# Mutating a minibinder against a Flectobacillus DUF6630 protein

The target is a DUF6630 family protein from Flectobacillus, possibly one domain of it.

Target sequence: MKTSPNADFDIQQVGYLLFPDLNRKFDEFLELYTKNKVSFQKLYQELQRNKMELSQLELIQSFGSINQRLSLTDWKGEENEFEIQDFIDKQVQQSIIWENTNALGKSVTLDKQRDGKFIIQLFQAIDLDLQSANGRLLFLNLDWDAYVFLPVTTQTFDKIFKIAPNHFKNVNEL

Starting binder: MTDEEREWKFDRYLLSYAVQKLHYYAELLEKGRISEAEYEAKAGKMIDIAAVVLDVDPQDVIDAFIEDLERRR

All structures and binding outcomes here are computed predictions, not measurements.

## Candidate 1: L28F

Binder L28, in helix 1, only grazes target D86. Relative to the parent (the best design so far), phenylalanine is computed to be unfavorable. The ring reaches target N80, but binder Y24 loses its hydrogen bond to target D86, so the extra bulk may disturb its neighbors.

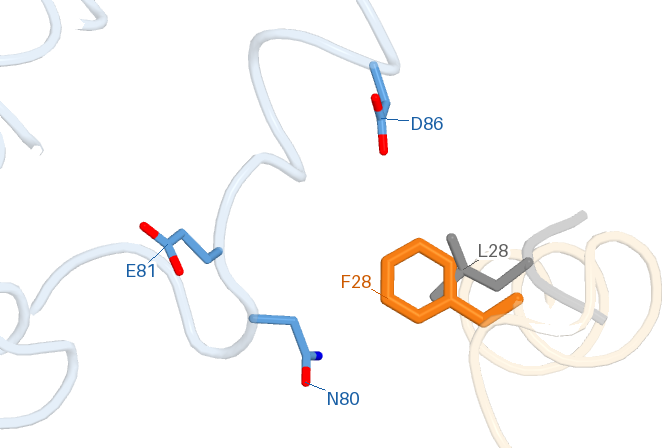
L28F near target N80, E81 and D86, with the old side chain gray, the new one orange and target residues blue. Only one of the repeated predictions is pictured each time, with dashes for its possible hydrogen bonds; some don't hold up in repeat predictions, and the text doesn't count them.

## Candidate 2: E4D, W8Y, Y13G

In binder helix 1, E4 skims target N50 and M52, W8 rests on target N50, M52 and L54, and Y13 lies against target L72, W144 and A146. The trio is computed to be unfavorable. The binder shifts, and none of the new residues makes firm contact. Lost aromatic surface is a plausible cause, though no mutation is isolated.

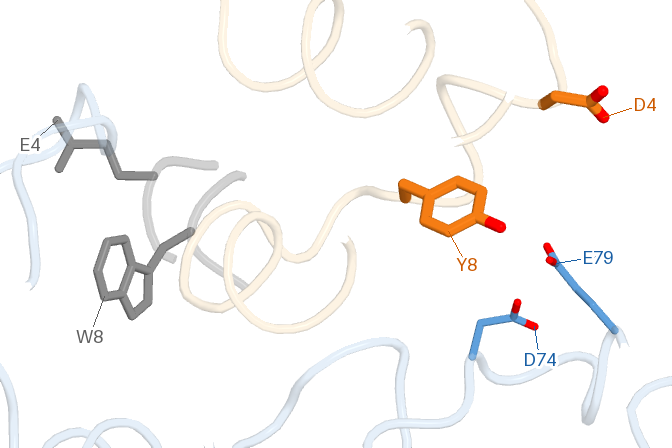
W8Y and E4D near target D74 and E79, with the old binder laid onto the new pose.

## Candidate 3: K21H

Binder K21, in helix 1, forms salt bridges with target E79 and E83. Histidine here is computed to be strongly unfavorable, and the binder cannot be placed reliably. Shorter and mostly neutral, histidine probably cannot serve both carboxylates.

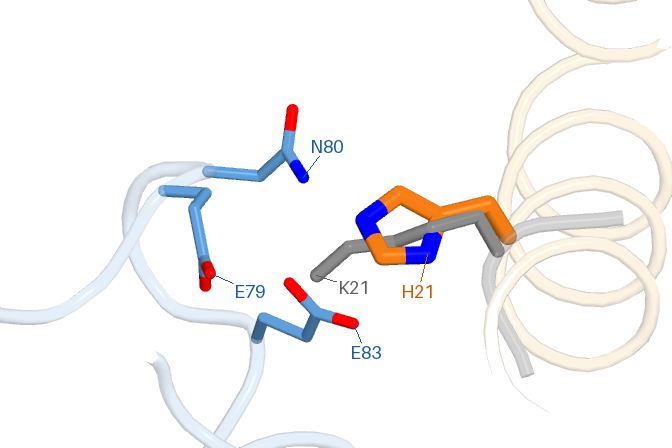
K21H near target E79, N80 and E83, overlaid on the parent's pose.

## Candidate 4: W8R

Binder W8 covers target N50, M52 and L54. Arginine is computed to be favorable, and this candidate becomes the parent. R8 keeps contact with target M52 and adds a salt bridge to target E58. It likely suits the site by offering a chain for the methionine and a charge for the acid.

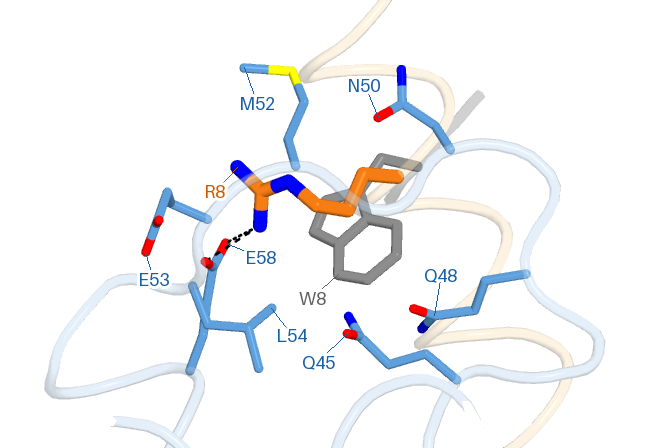
W8R with target N50, M52, L54 and E58.

## Candidate 5: K21R, V53E, A64F

Binder K21 pairs with target E79 and E83, the backbone of binder V53 (helix 2) hydrogen-bonds to target R49, and binder A64 (helix 3) brushes target L47. Together the mutations are computed to be strongly unfavorable. R21 keeps both salt bridges and F64 meets target L47, but E53 loses the backbone bond and binder Q20 loses its bond to target E83. The blame cannot be apportioned.

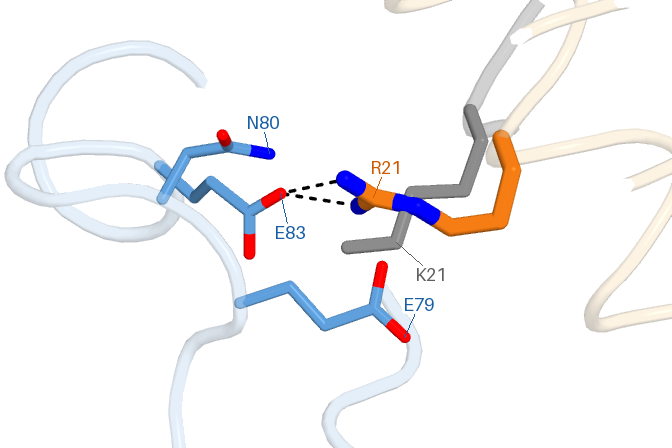
K21R with target E79, N80 and E83.

## Candidate 6: K9E, R12K, Y17L

All three sit in binder helix 1. K9 lies loosely by target E58 and L142 to W144. R12 contacts target L54 and W144 and pairs with E58, while Y17 touches target L72 and hydrogen-bonds to E79. The combination is computed to be highly unfavorable, leaving no trustworthy placement. Repulsion between E9 and the target's acids is one possibility among several.

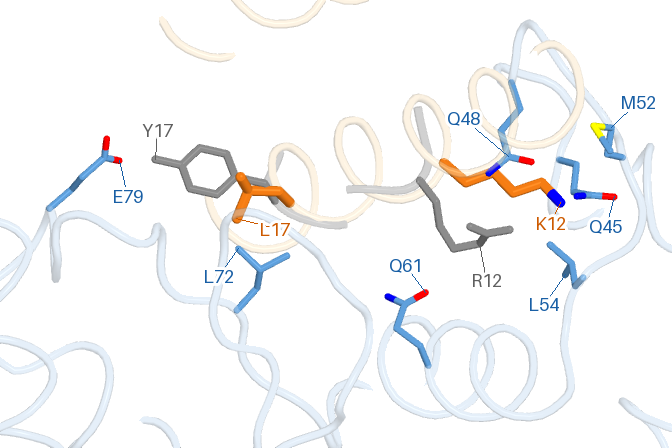
R12K and Y17L near target L54, Q61, L72 and E79, overlaid on the parent's pose.

## Candidate 7: Y17L

Binder Y17, which spans target L72 and E79, now changes alone. Leucine is computed to be strongly unfavorable, again without a reliable pose. Tyrosine's ring and hydroxyl appear to matter here, and this mutation could by itself account for the previous result.

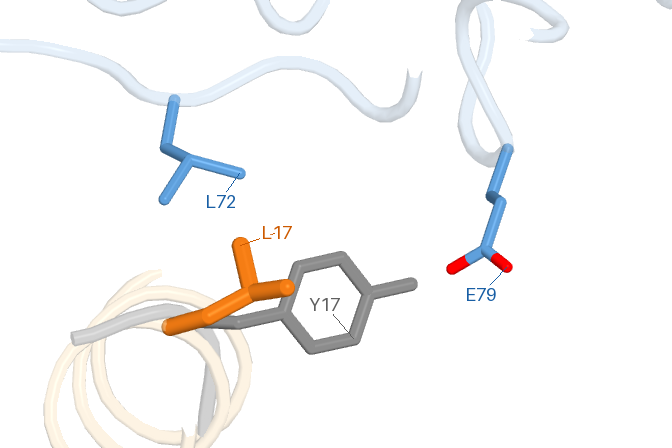
Y17L near target L72 and E79, overlaid on the parent's pose.

## Candidate 8: K9I

Binder K9 makes only glancing contact with target E58, L142, D143 and W144. Isoleucine is computed to be unfavorable by a wide margin. It settles against target W144, while binder E4, E5 and E7 lose contacts. Removing a positive charge near acids may contribute, but the contacts do not fully explain so large an effect.

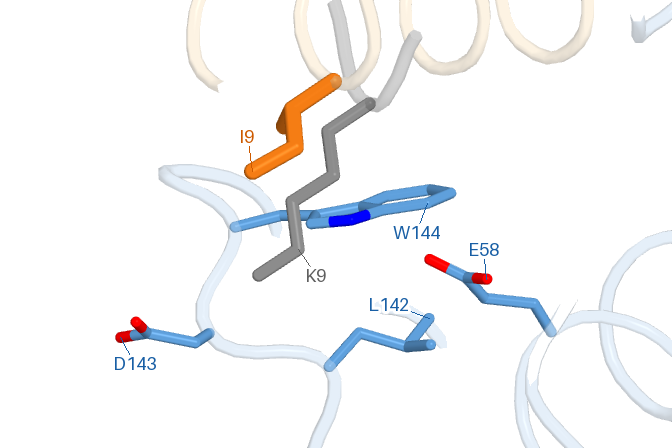
K9I with target E58, L142, D143 and W144.

## Candidate 9: Y13V, E27D, K42F

Binder Y13 contacts target L72, W144 and A146 and hydrogen-bonds to D74. Binder E27, late in helix 1, pairs with target K90, and binder K42 (helix 2) grazes target N80. This set is computed to be strongly unfavorable. V13 retains only target W144, D27 loses the salt bridge, and F42 finds no steady partner. The shorter side chains at 13 and 27 may both lack reach.

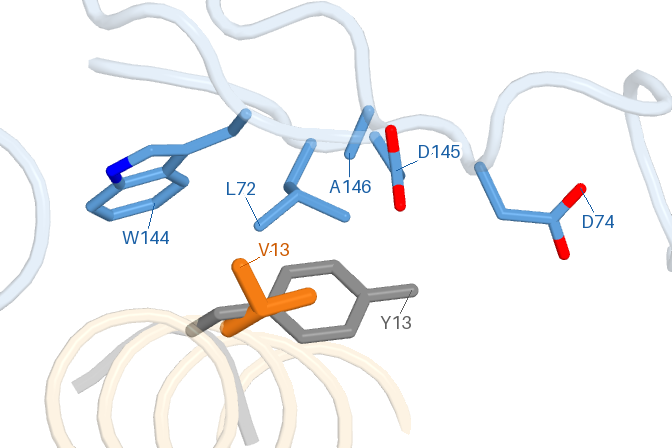
Y13V with target L72, D74, W144 and A146.

## Candidate 10: E4A, R8Q, E27D

Binder E4 touches target N50 and makes a backbone hydrogen bond there. Binder R8 and E27 form salt bridges with target E58 and K90, respectively. The mutations are computed to be unfavorable as a group. Q8 still touches target M52, but A4 disengages and both bridges disappear; any of these losses could contribute.

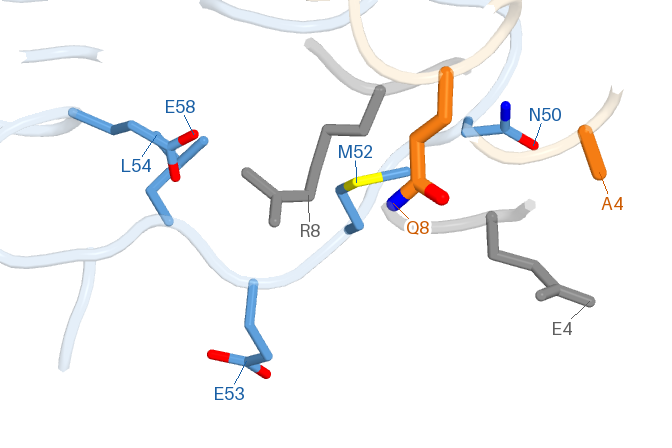
R8Q and E4A with target N50, M52, L54 and E58.

## Candidate 11: R33M

From the loop after helix 1, binder R33 forms a salt bridge with target D86. Methionine is computed to be strongly unfavorable, and the binder's position becomes uncertain. Since methionine is long but uncharged, the ion pair is probably an anchor.

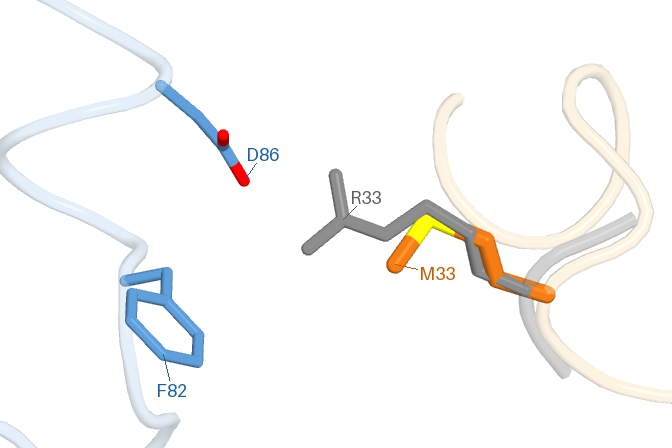
R33M near target F82 and D86, overlaid on the parent's pose.

## Candidate 12: R12K

Binder R12 lies across target L54, E58 and W144, pairing with the acid. Lysine is computed to be unfavorable. It merely brushes target W144, and binder R8 also loses its bridge to target E58. Positive charge alone seems insufficient; filling this partly hydrophobic site may matter more.

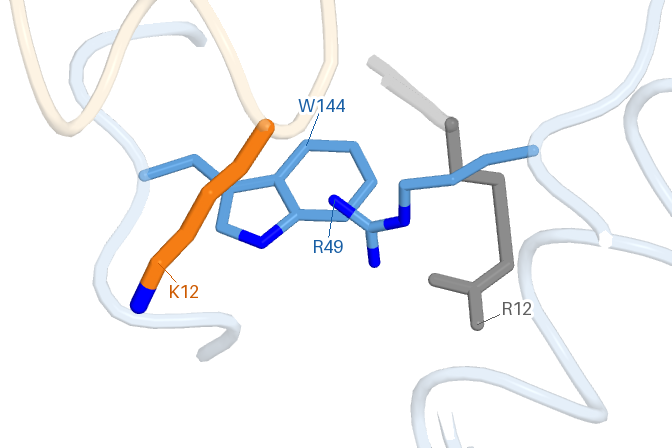
R12K near target R49 and W144, with the old binder laid onto the new pose.

## Candidate 13: R12M, Y13R, V56S

Binder R12 occupies the target's L54, E58 and W144 site, binder Y13 contacts target L72, D74, W144 and A146, and binder loop residue V56 skims target L47. The three together are computed to be favorable and are carried into the new parent.

M12 gives up the salt bridge but keeps arginine's packing partners and adds target L47. R13 lies along target W144, D145 and A146, S56 has no lasting contact, and binder L15 now meets target Y44. Better hydrophobic packing and a positive charge beside D145 could both help, but neither is tested separately.

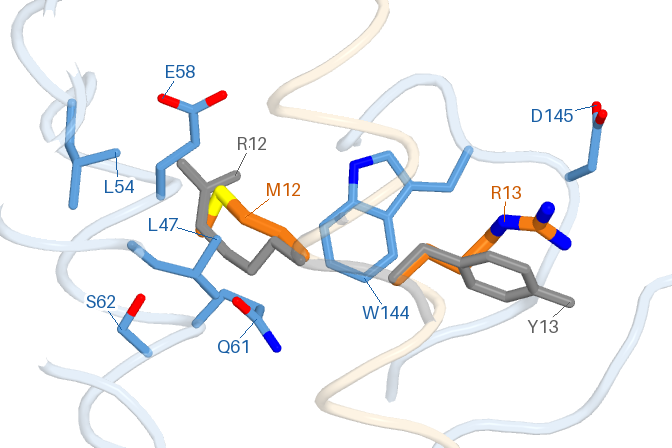
R12M and Y13R with target L47, L54, E58, W144 and D145.

## Candidate 14: D11L, Y17L, V53I

Binder D11 (helix 1) grazes target L47, binder Y17 engages target L72 and E79, and binder V53 now has no steady contact. The result is computed to be strongly unfavorable. L11 gains packing against target L47 and I53 stays free, while L17 keeps target L72 but loses E79. Candidate 7 makes Y17L the leading suspect.

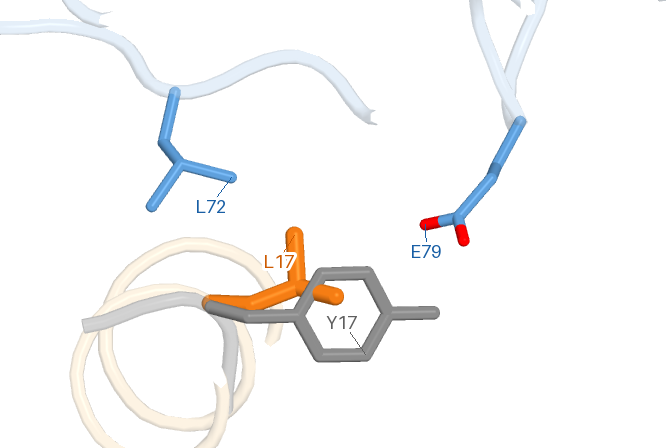
Y17L with target L72 and E79.

## Candidate 15: Y17L, V53I, Q59E

Of these binder residues, only Y17 holds the target, at L72 and E79; V53 and Q59 (helix 3) make no lasting contact. This combination is computed to be highly unfavorable. I53 and E59 remain unengaged, and L17 again touches only target L72, suggesting that hydrophobic contact there cannot replace tyrosine's reach to E79.

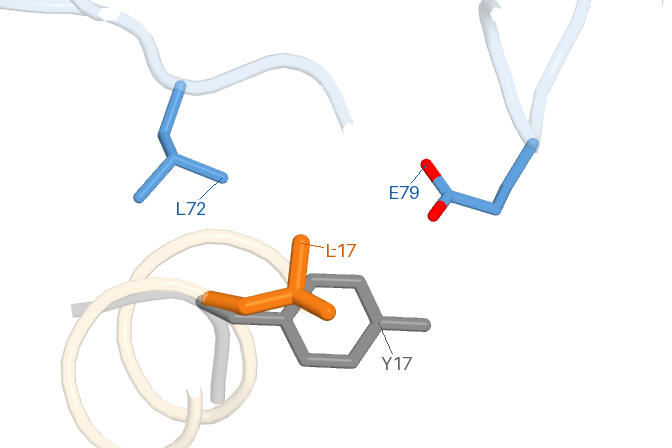
Y17L beside target L72 and E79.

## Candidate 16: R8W, L15G, S56V

Binder R8 touches target M52 and L54 and pairs with E58, binder L15 (helix 1) rests on target Y44 and L47, and binder S56 is free. The mutations are computed to be strongly unfavorable, with no dependable pose. W8 and V56 were both accommodated in the starting design, so suspicion falls on G15, which removes a hydrophobic side chain and may weaken the helix. It is not isolated, however.

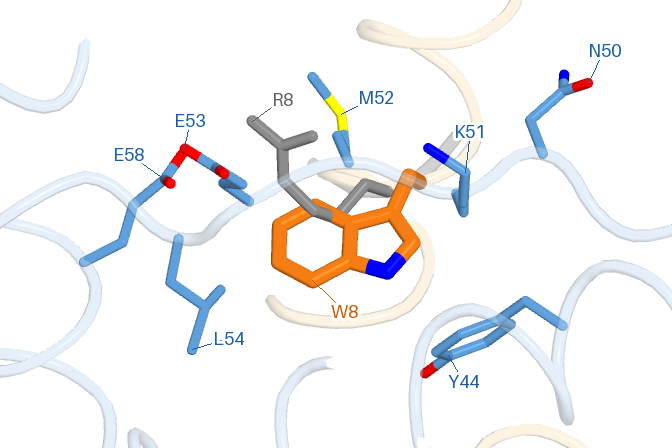
R8W near target M52, L54 and E58, overlaid on the parent's pose.

## What the target wants

Candidate 13 is the best design overall, carrying W8R, R12M, Y13R and V56S. It is computed to be much more favorable than the start, with a confidently modelled interface.

Final binder: MTDEERERKFDMRLLSYAVQKLHYYAELLEKGRISEAEYEAKAGKMIDIAAVVLDSDPQDVIDAFIEDLERRR

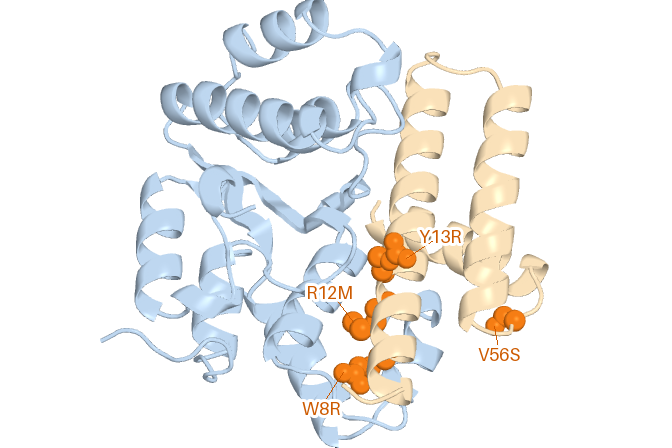
The final complex, with the target pale blue, the binder pale orange and side chains that differ from the start as orange spheres.

Binder helix 1 carries most of the interface. The predictions favor positive charges facing the target's acids: binder R8 at E58, K21 at E79 and E83, and loop residue R33 at D86. They also favor keeping binder K9, and Y17, whose ring covers target L72 while it hydrogen-bonds to E79.

With support only from combined mutations, they favor binder M12 and L15 over the patch formed by target Y44, L47, L54 and W144, a long side chain such as arginine at 13, and glutamate at 27 to reach target K90. Binder S16, Q20, H23, Y24 and Y25 supply hydrogen bonds but remain untested.

The predictions argue against neutralizing the basic residues at binder positions 9, 21 and 33, against leucine at 17 or lysine at 12, and against adding phenylalanine's bulk at 28.